# Fitting a helical minibinder to an acyltransferase

The binder covers a surface of a Planctomycetales acyltransferase made mostly of loops, where aromatic and small hydrophobic side chains are bordered by charged ones. All structures and binding outcomes here are computed predictions, with no affinity measurements behind them.

Target sequence: MRELLKRTARAIAMVLVFPSVLSFRLRARIIGADRALQGSSQFWSLFPGISGAYLRTGFYRQVLAECHPTVWIEFGVLFSSVKAELGENVYIGPRCHLGWVRIEKDVLIAPAVQIPSGPHTHGTSDPDKPYRKQAGSPKQVTIHVGAWLGANAVVMGDVGERAIVGAGAIVVAEVESRALVAGVRARCLRQYGDGKKK

Starting binder, 78 residues: GREELDREAKRLIRQARALLRIEKNPNIRDQLEGMIEMLEDARATLQAGGGEDSMEEYEEIVRVIADATFFLKWEALR

Co-folded model of the target and the binder:
Amino acid sequence: MRELLKRTARAIAMVLVFPSVLSFRLRARIIGADRALQGSSQFWSLFPGISGAYLRTGFYRQVLAECHPTVWIEFGVLFSSVKAELGENVYIGPRCHLGWVRIEKDVLIAPAVQIPSGPHTHGTSDPDKPYRKQAGSPKQVTIHVGAWLGANAVVMGDVGERAIVGAGAIVVAEVESRALVAGVRARCLRQYGDGKKK
Amino acid sequence: GREELDREAKRLIRQARALLRIEKNPNIRDQLEGMIEMLEDARATLQAGGGEDSMEEYEEIVRVIADATFFLKWEALR
Repeated sequence: MRELLKRTARAIAMVLVFPSVLSFRLRARIIGADRALQGSSQFWSLFPGISGAYLRTGFYRQVLAECHPTVWIEFGVLFSSVKAELGENVYIGPRCHLGWVRIEKDVLIAPAVQIPSGPHTHGTSDPDKPYRKQAGSPKQVTIHVGAWLGANAVVMGDVGERAIVGAGAIVVAEVESRALVAGVRARCLRQYGDGKKK
Repeated sequence: GREELDREAKRLIRQARALLRIEKNPNIRDQLEGMIEMLEDARATLQAGGGEDSMEEYEEIVRVIADATFFLKWEALR
């Protein structure tokens, strides 16, 4: 019964957001997909509550490179890349800003997390051009199965399976599987779950 | 104060253990176990009292409690 209701709500959401999907596709052809996504993302971020979450997933399922139907996206979340990939049972907390990201199954993302398109988002190789006119070297950031990103973290490197990024951490390098990292230029405080469960 | 943080950590540990009894997804179970370990470490730090890095330790404990609170709210709603 509950699963049928969820499937019905997801189907209804897909239909309700379809005019916005068409608008996005037309604008994407004129101004580019990522720029068109910016406006659509801001619009859908404003819908509160459970219905807002279903509508956002309904929209992103039709616009992003991958977005599983079970993804839950809270109020105020913004996406900057149509190449984003969102896996099964992913939760994205309020006010997160996500770039070119691959988020695998069962990942939890707390509020106000920022995942830019990798560490090199703007080019600096030509000092005679403004930053915004220089080509960047964007890199996909992958958050692996079961990882947990704490509130207000900034993540610019891959996060391994079941790793935990502490609240407010700034991650610039890869985080090993099952590691707990914290602090500016986050460092591993300990490795847990190495077959020794209590 | 320290006493209030210890009480909150205890409450969160109880909630996490209650959820752990019924959770079958191995990824979620590992997340709950990791949370319990972090909260237990925070309680041990609170009970040991202050040191040279008392303010930094206090801030980290508050962050652990805040993250655990958010995570458990989501698990209850799922």

The binder's second helix runs past the target's Asp106, Arg162 and Trp148, while its third lies across Trp148, Leu108, Tyr91 and Trp72. Each design makes one or more swaps in the template, meaning the best binder so far, and is compared with it.

## The edges of the interface

The first design changes leucine 77 to isoleucine, and predicted binding is about the same. Near the end of the third helix, leucine has no steady partner, whereas isoleucine rests against the target's Trp72. Elsewhere, the binder's Met38 loses the target's Ile164 and its Asp41 loses a salt bridge to Arg190, which may offset the gain. The template stays.

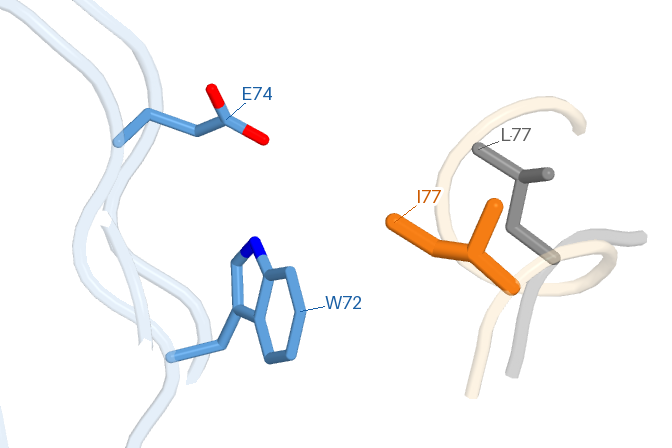
Leucine 77 to isoleucine beside the target's Trp72 and Glu74, with the old side chain gray, the new one orange and target residues blue. Here and below, any dashes link polar atoms that lie close in one sampled model; the text goes by what most predictions agree on, which may be fewer bonds.

Swapping aspartate 30 to glutamate, arginine 63 to proline and tryptophan 74 to tyrosine also leaves predicted binding essentially level. Glu30 preserves salt bridges to the target's Arg162 and Arg178, and Pro63 still meets its Ala167. Tyr74 stays against the target's Trp72 and Tyr91, trading contact with Leu108 for a hydrogen bond to Asn89. None of these swaps is kept.

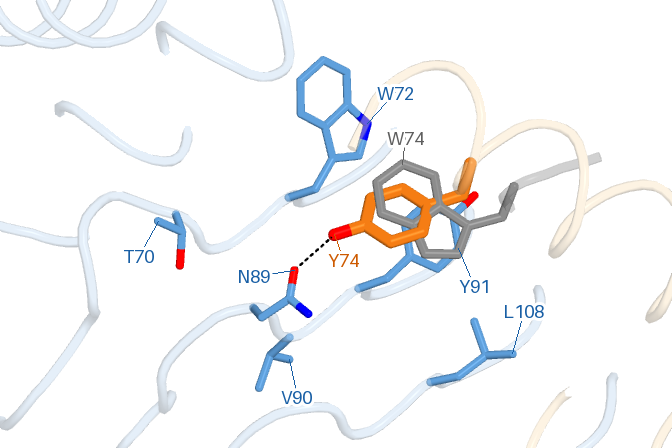
Tryptophan 74 to tyrosine among the target's Trp72, Asn89, Tyr91 and Leu108.

With aspartate 30 to serine and arginine 63 to aspartate, predicted binding is stronger. Ser30, on the second helix, still touches the target's Arg162 but gives up both salt bridges, while Asp63, on the third, meets Ala167 as arginine did. These contacts do not explain the gain, though they suggest the bridges are dispensable. This design becomes the template.

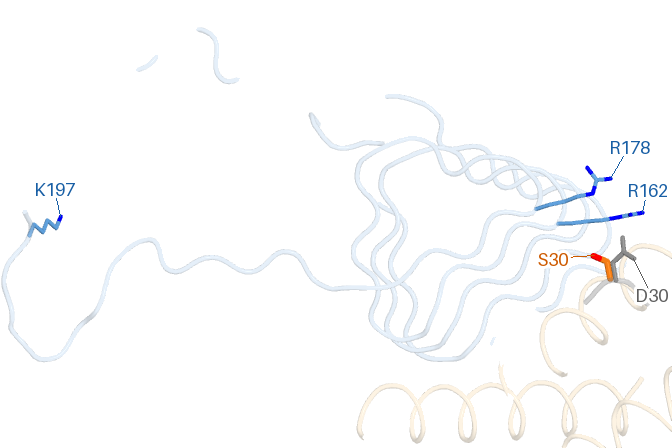
Aspartate 30 to serine near the target's Arg162 and Arg178.

## The hydrophobic middle

Changing methionine 38 to leucine and glutamate 75 to histidine yields stronger predicted binding, and both swaps carry forward. Leu38 keeps the target's Trp148 but lets go of Ile164 and Leu180. His75 grazes the target's Leu108, where glutamate had no steady contact. The binder's Gln31 also gains Leu108, and its Phe71 gains Ile109 and Ala110. Better seating of these neighbors may be the benefit, but neither swap can take sole credit.

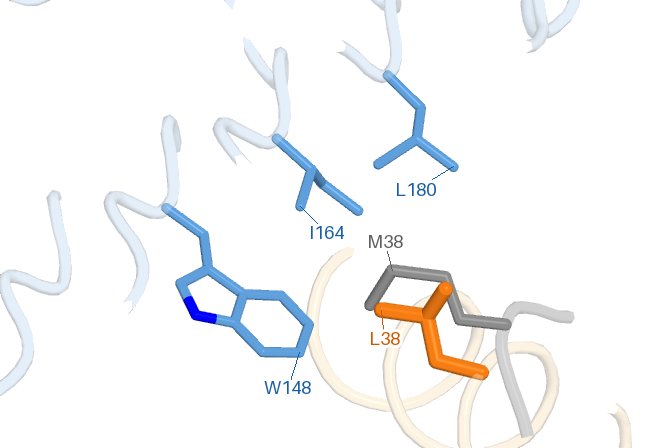
Methionine 38 to leucine beside the target's Trp148, Ile164 and Leu180.

Phenylalanine 70 to leucine, made alone, strengthens predicted binding. The ring spreads over the target's Tyr91, Gly93, Pro94, Ala110 and Pro111, and leucine retains only Tyr91 and Pro111. Meanwhile, the binder's Asp67 gains packing against the target's Ala151. Perhaps removing the rigid ring lets the third helix settle more comfortably. Leu70 joins the template.

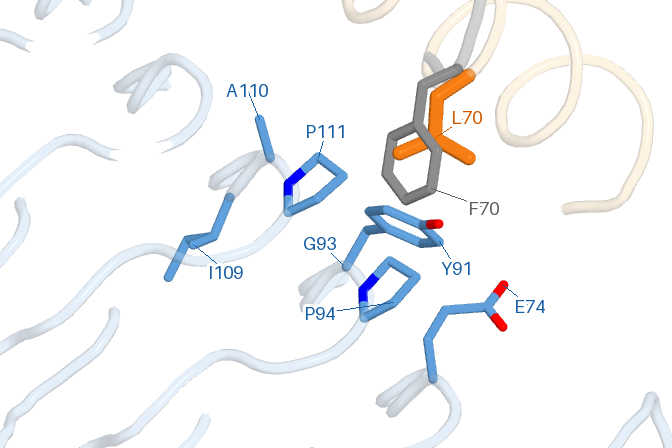
Phenylalanine 70 to leucine near the target's Tyr91, Pro94, Ala110 and Pro111.

## The flanks and the binder's tail

Aspartate 63 to leucine makes no appreciable difference to predicted binding. Either side chain leans on the target's Ala167, as arginine and proline do, so this contact seems to demand little specific chemistry. The template keeps Asp63.

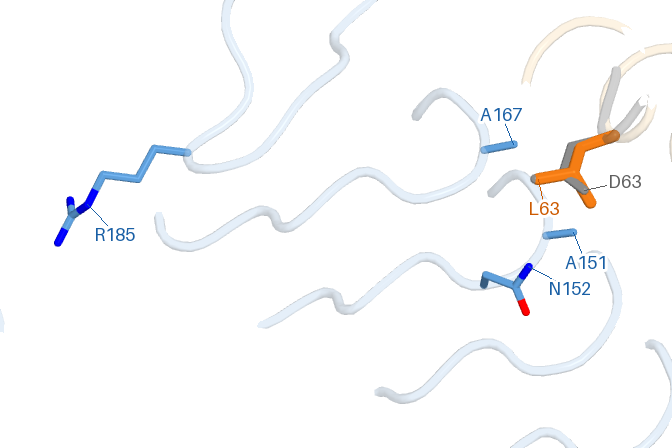
Aspartate 63 to leucine near the target's Ala151, Ala167 and Arg185.

At the binder's last residue, arginine 78 to glutamate weakens predicted binding. A backbone hydrogen bond to the target's Arg2 gives way to one with Lys6, along with a salt bridge to that lysine. The pairing looks attractive, and the contacts do not account for the decline, although exposed salt bridges often contribute little because water competes for both charges. Arg78 remains.

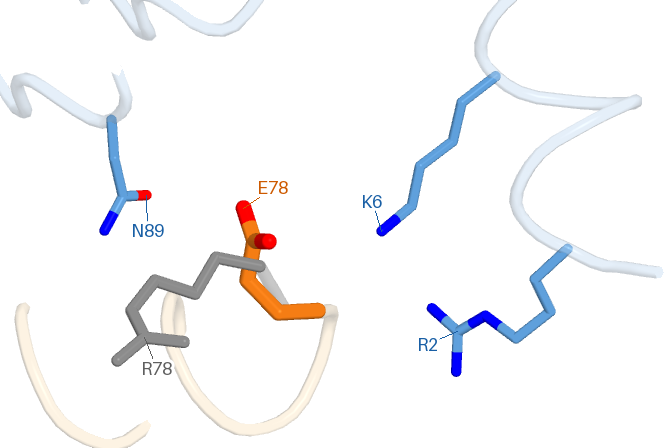
Arginine 78 to glutamate near the target's Arg2, Lys6 and Asn89.

## Around the target's Leu108 and Asp106

When serine 30 to glutamate accompanies phenylalanine 71 to tyrosine, predicted binding is much weaker. Glu30 restores the salt bridges to the target's Arg162 and Arg178. On the third helix, however, Phe71 nestles among the target's Tyr91, Leu108, Ile109, Ala110 and Trp148, and tyrosine keeps only Leu108. The added hydroxyl may fit poorly in this hydrophobic spot, though the two swaps are not separated. The template stands.

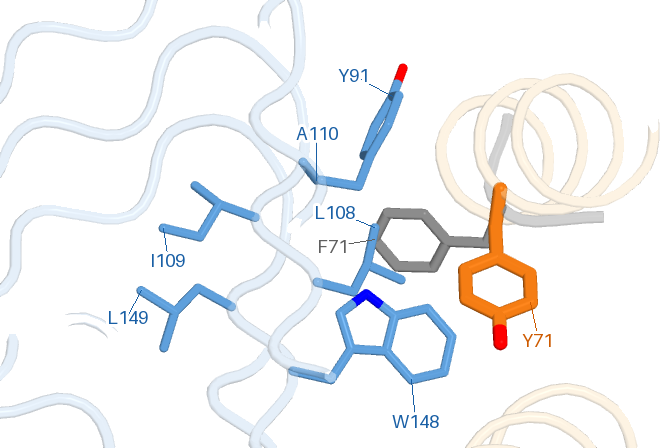
Phenylalanine 71 to tyrosine among the target's Tyr91, Leu108, Ile109, Ala110 and Trp148.

Asparagine 27 to leucine with phenylalanine 71 to leucine gives far weaker predicted binding. The complex has no reliable modelled arrangement, so new contacts cannot be read. In the template, Asn27 hydrogen-bonds to the target's Asp106 and Arg162, which a leucine side chain cannot do, and Leu71 would offer less surface than the ring. Either loss could matter, and both swaps are dropped.

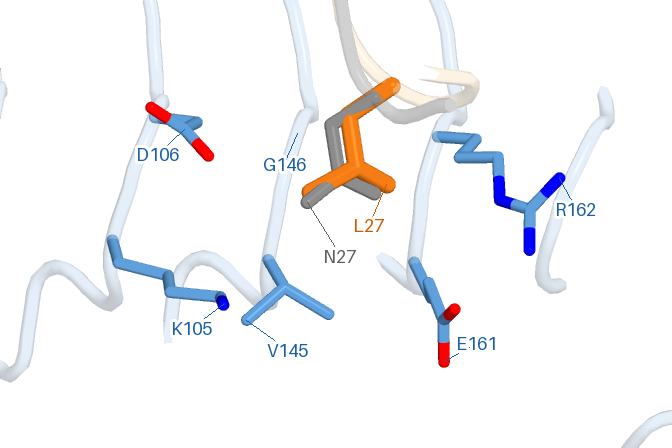
Asparagine 27 to leucine near the target's Asp106, Gly146 and Arg162.

Predicted binding is also much weaker for serine 30 to tyrosine plus phenylalanine 71 to lysine. Tyr30 touches the target's Arg162, as serine does. Lys71 reaches the target's Leu108 and Trp148 but misses Tyr91, Ile109 and Ala110. Replacing a flat ring with a flexible, charged chain in hydrophobic surroundings is a plausible cause. The template is unchanged.

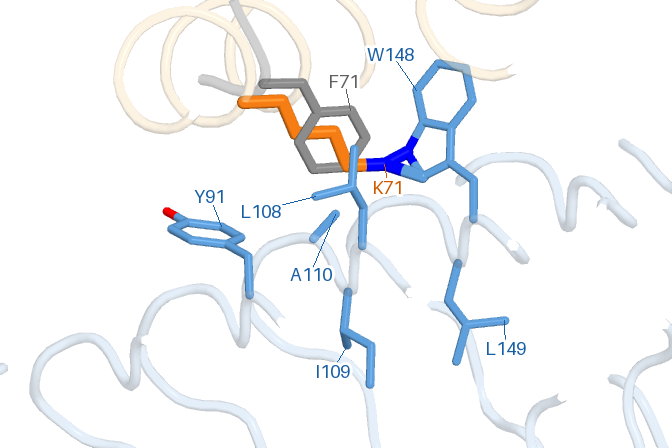
Phenylalanine 71 to lysine beside the target's Tyr91, Leu108 and Trp148.

## From the target's Tyr91 across to Gly146

The next design pairs leucine 70 to arginine with leucine 77 to isoleucine, and its predicted binding is stronger. Arg70 keeps the target's Tyr91 and Pro111, reaches Pro94 and hydrogen-bonds to Tyr91, so it supplies both a packing surface and a polar tip. Ile77 adds a backbone hydrogen bond to the target's Lys6 alongside the one to Arg2. The isoleucine swap was neutral on an earlier template, which tentatively points to arginine as the contributor. Both are adopted.

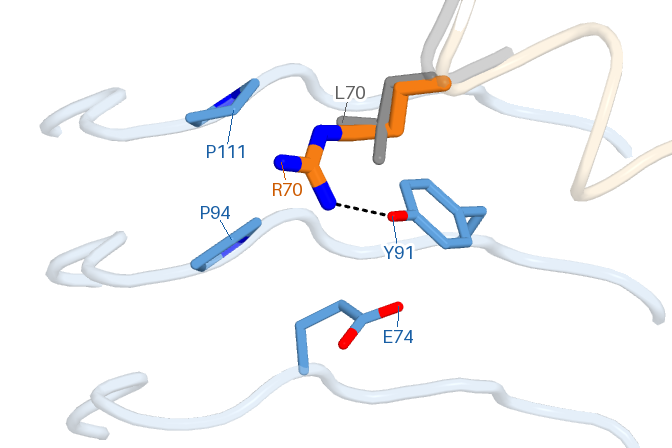
Leucine 70 to arginine beside the target's Tyr91, Pro94 and Pro111.

Combining asparagine 27 to glutamine, glutamine 31 to tyrosine and arginine 70 to leucine leaves predicted binding far weaker. No trustworthy placement emerges for this binder. In the template, Gln31 hydrogen-bonds to the target's backbone at Asp106 and Gly146, right beside the binder's Asn27. Lengthening one amide and replacing the other with a bulky ring may disrupt that network, while Leu70 cannot hydrogen-bond to the target's Tyr91. The design is set aside.

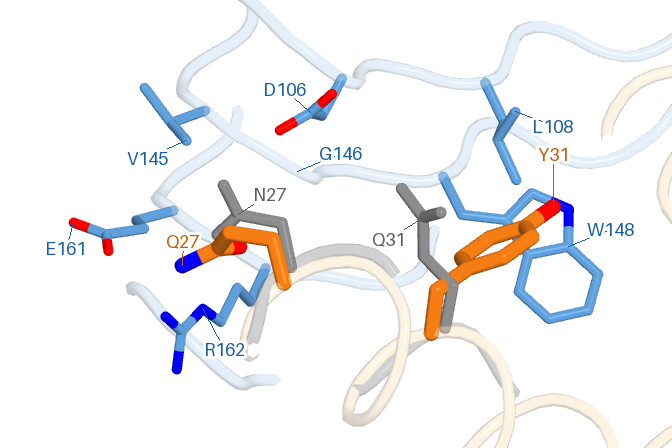
Asparagine 27 to glutamine and glutamine 31 to tyrosine, overlaid on the template's pose near the target's Asp106, Gly146 and Arg162.

## Behind the binding face

Leucine 19 to alanine with leucine 32 to tyrosine leaves predicted binding roughly unchanged. These positions, on the first and second helices, have no steady target contact before or after. A salt bridge from the binder's Glu59 to the target's Arg185 disappears without evident cost. The template stays as it is.

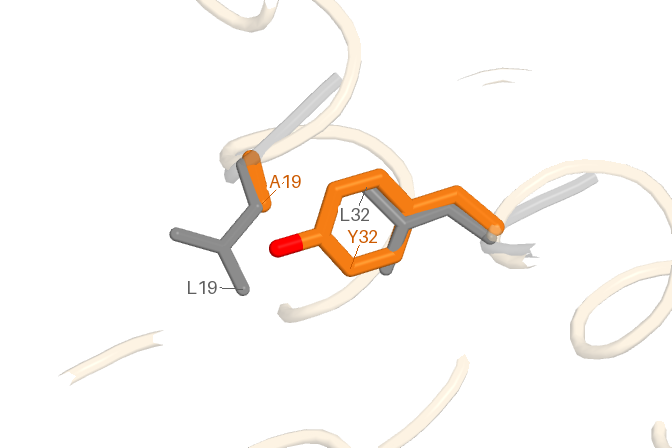
Leucine 19 to alanine and leucine 32 to tyrosine, with no target residue close enough to be drawn.

Leucine 32 to tyrosine returns with glycine 51 to valine and serine 54 to asparagine, and predicted binding comes out stronger. None of the three holds a steady contact with the target, but the binder's Asp63 and Asp67 both gain packing against the target's Ala151. Positions 51 and 54 lie in the loop before the third helix and may adjust how it sits, though that is an inference. All three enter the template.

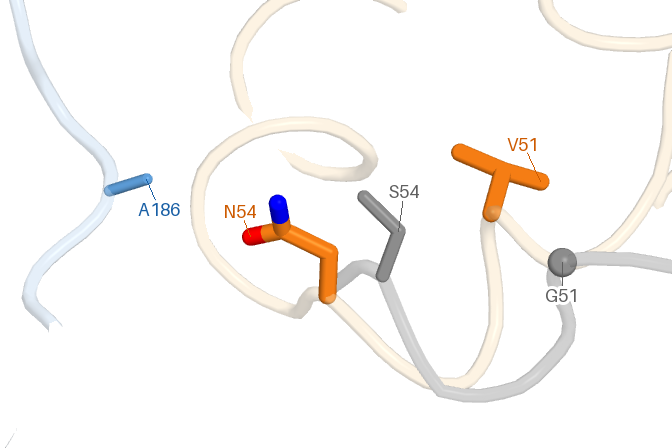
Serine 54 to asparagine and glycine 51 to valine, shown with the target's Ala186.

## The second and third helices together

Proline 26 to isoleucine, asparagine 27 to histidine and aspartate 67 to valine together make predicted binding much weaker. Position 26 only brushes the target's Arg162 either way. His27 hydrogen-bonds to the target's Glu161, giving up the bonds to Asp106 and Arg162. Val67 packs against the target's Ala110 and Trp148 but forfeits aspartate's hydrogen bond to the Ala151 backbone. Losing polar anchors on both helices may explain the drop, and the template is retained.

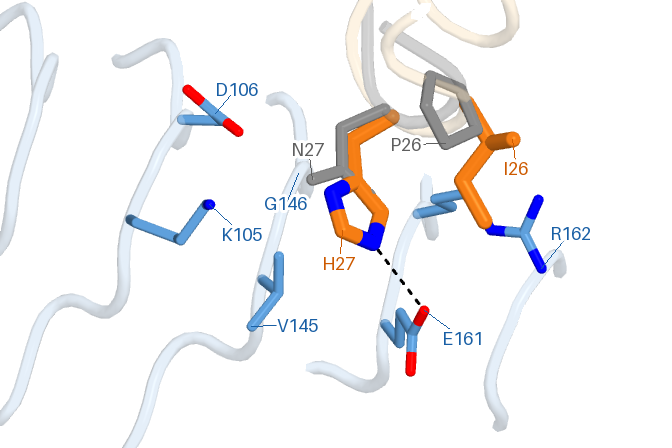
Asparagine 27 to histidine and proline 26 to isoleucine near the target's Asp106, Glu161 and Arg162.

Far weaker predicted binding follows arginine 70 to alanine with histidine 75 to arginine. Ala70 scarcely reaches the target's Tyr91, losing the hydrogen bond and both proline contacts. Arg75 leaves the target's Leu108, which histidine packs against, and merely skims Asn89. Both changes thin the third helix's contacts, and neither is kept.

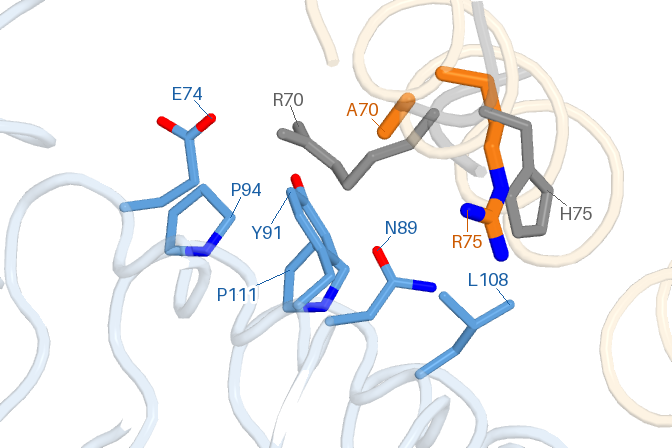
Arginine 70 to alanine and histidine 75 to arginine near the target's Asn89, Tyr91, Pro94 and Leu108.

For asparagine 27 to phenylalanine plus phenylalanine 71 to tyrosine, predicted binding is again much weaker. Phe27 spreads across the target's Lys105, Asp106, Val145, Gly146, Glu161 and Arg162 without hydrogen-bonding, probably a poor match for such a charged patch. Tyr71 once more keeps only the target's Leu108, and the binder's Arg70 loses Tyr91. The template holds.

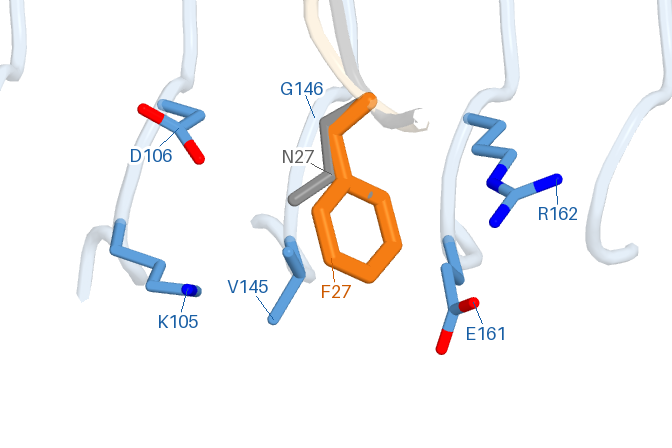
Asparagine 27 to phenylalanine among the target's Lys105, Asp106, Glu161 and Arg162.

Leucine 38 to methionine with arginine 70 to alanine greatly weakens predicted binding. Met38 adds the target's Ile164 to Trp148 and Leu180, but Ala70 has no steady contact, and the binder's Phe71 loses the target's Tyr91. Alanine seems too short here, though methionine may share the blame. Both swaps are discarded.

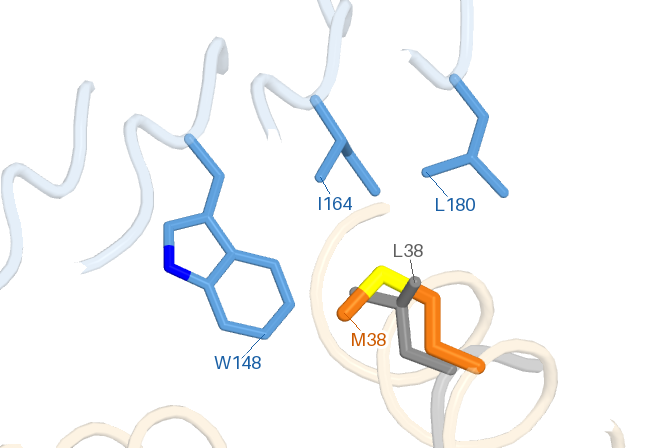
Leucine 38 to methionine beside the target's Trp148, Ile164 and Leu180.

## What this surface asks of a binder

The best design is the last template, with far stronger predicted binding than the start and a confidently modelled interface. It carries Ser30, Tyr32, Leu38, Val51, Asn54, Asp63, Arg70, His75 and Ile77.

Final sequence: GREELDREAKRLIRQARALLRIEKNPNIRSQYEGMIELLEDARATLQAGGVEDNMEEYEEIVDVIADATRFLKWHAIR

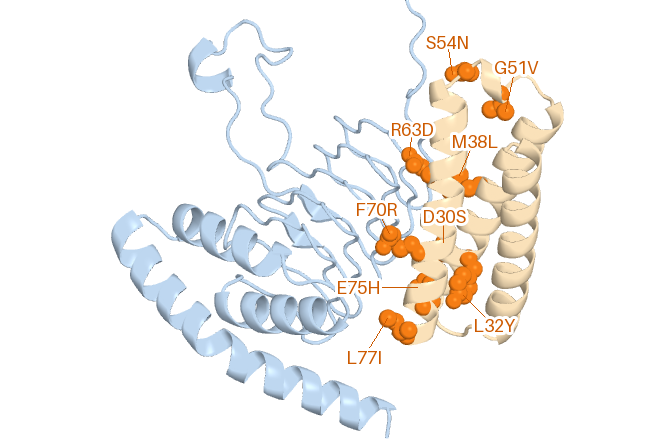
The final complex, with the target pale blue, the binder pale orange and side chains that differ from the start as orange spheres.

On the binder's second helix, the predictions favor the amides Asn27 and Gln31 for hydrogen bonding around the target's Asp106, Gly146 and Arg162, followed by hydrophobic Met35 and Leu38 against its Trp148. On the third, they favor Phe71 in the hydrophobic center, Asp67 bonded to the target's Ala151 backbone, and an aromatic residue at 74 against its Trp72 and Tyr91. Position 70 suits a flexible side chain long enough to reach the target's Tyr91 and Pro111, with arginine in the best design. Position 63 appears tolerant.

The predictions argue against replacing Asn27 or Phe71 and against shrinking position 70 to alanine, although each of those swaps comes with others. They also disfavor glutamate at 78, and give no reason to add salt bridges at the rim for their own sake.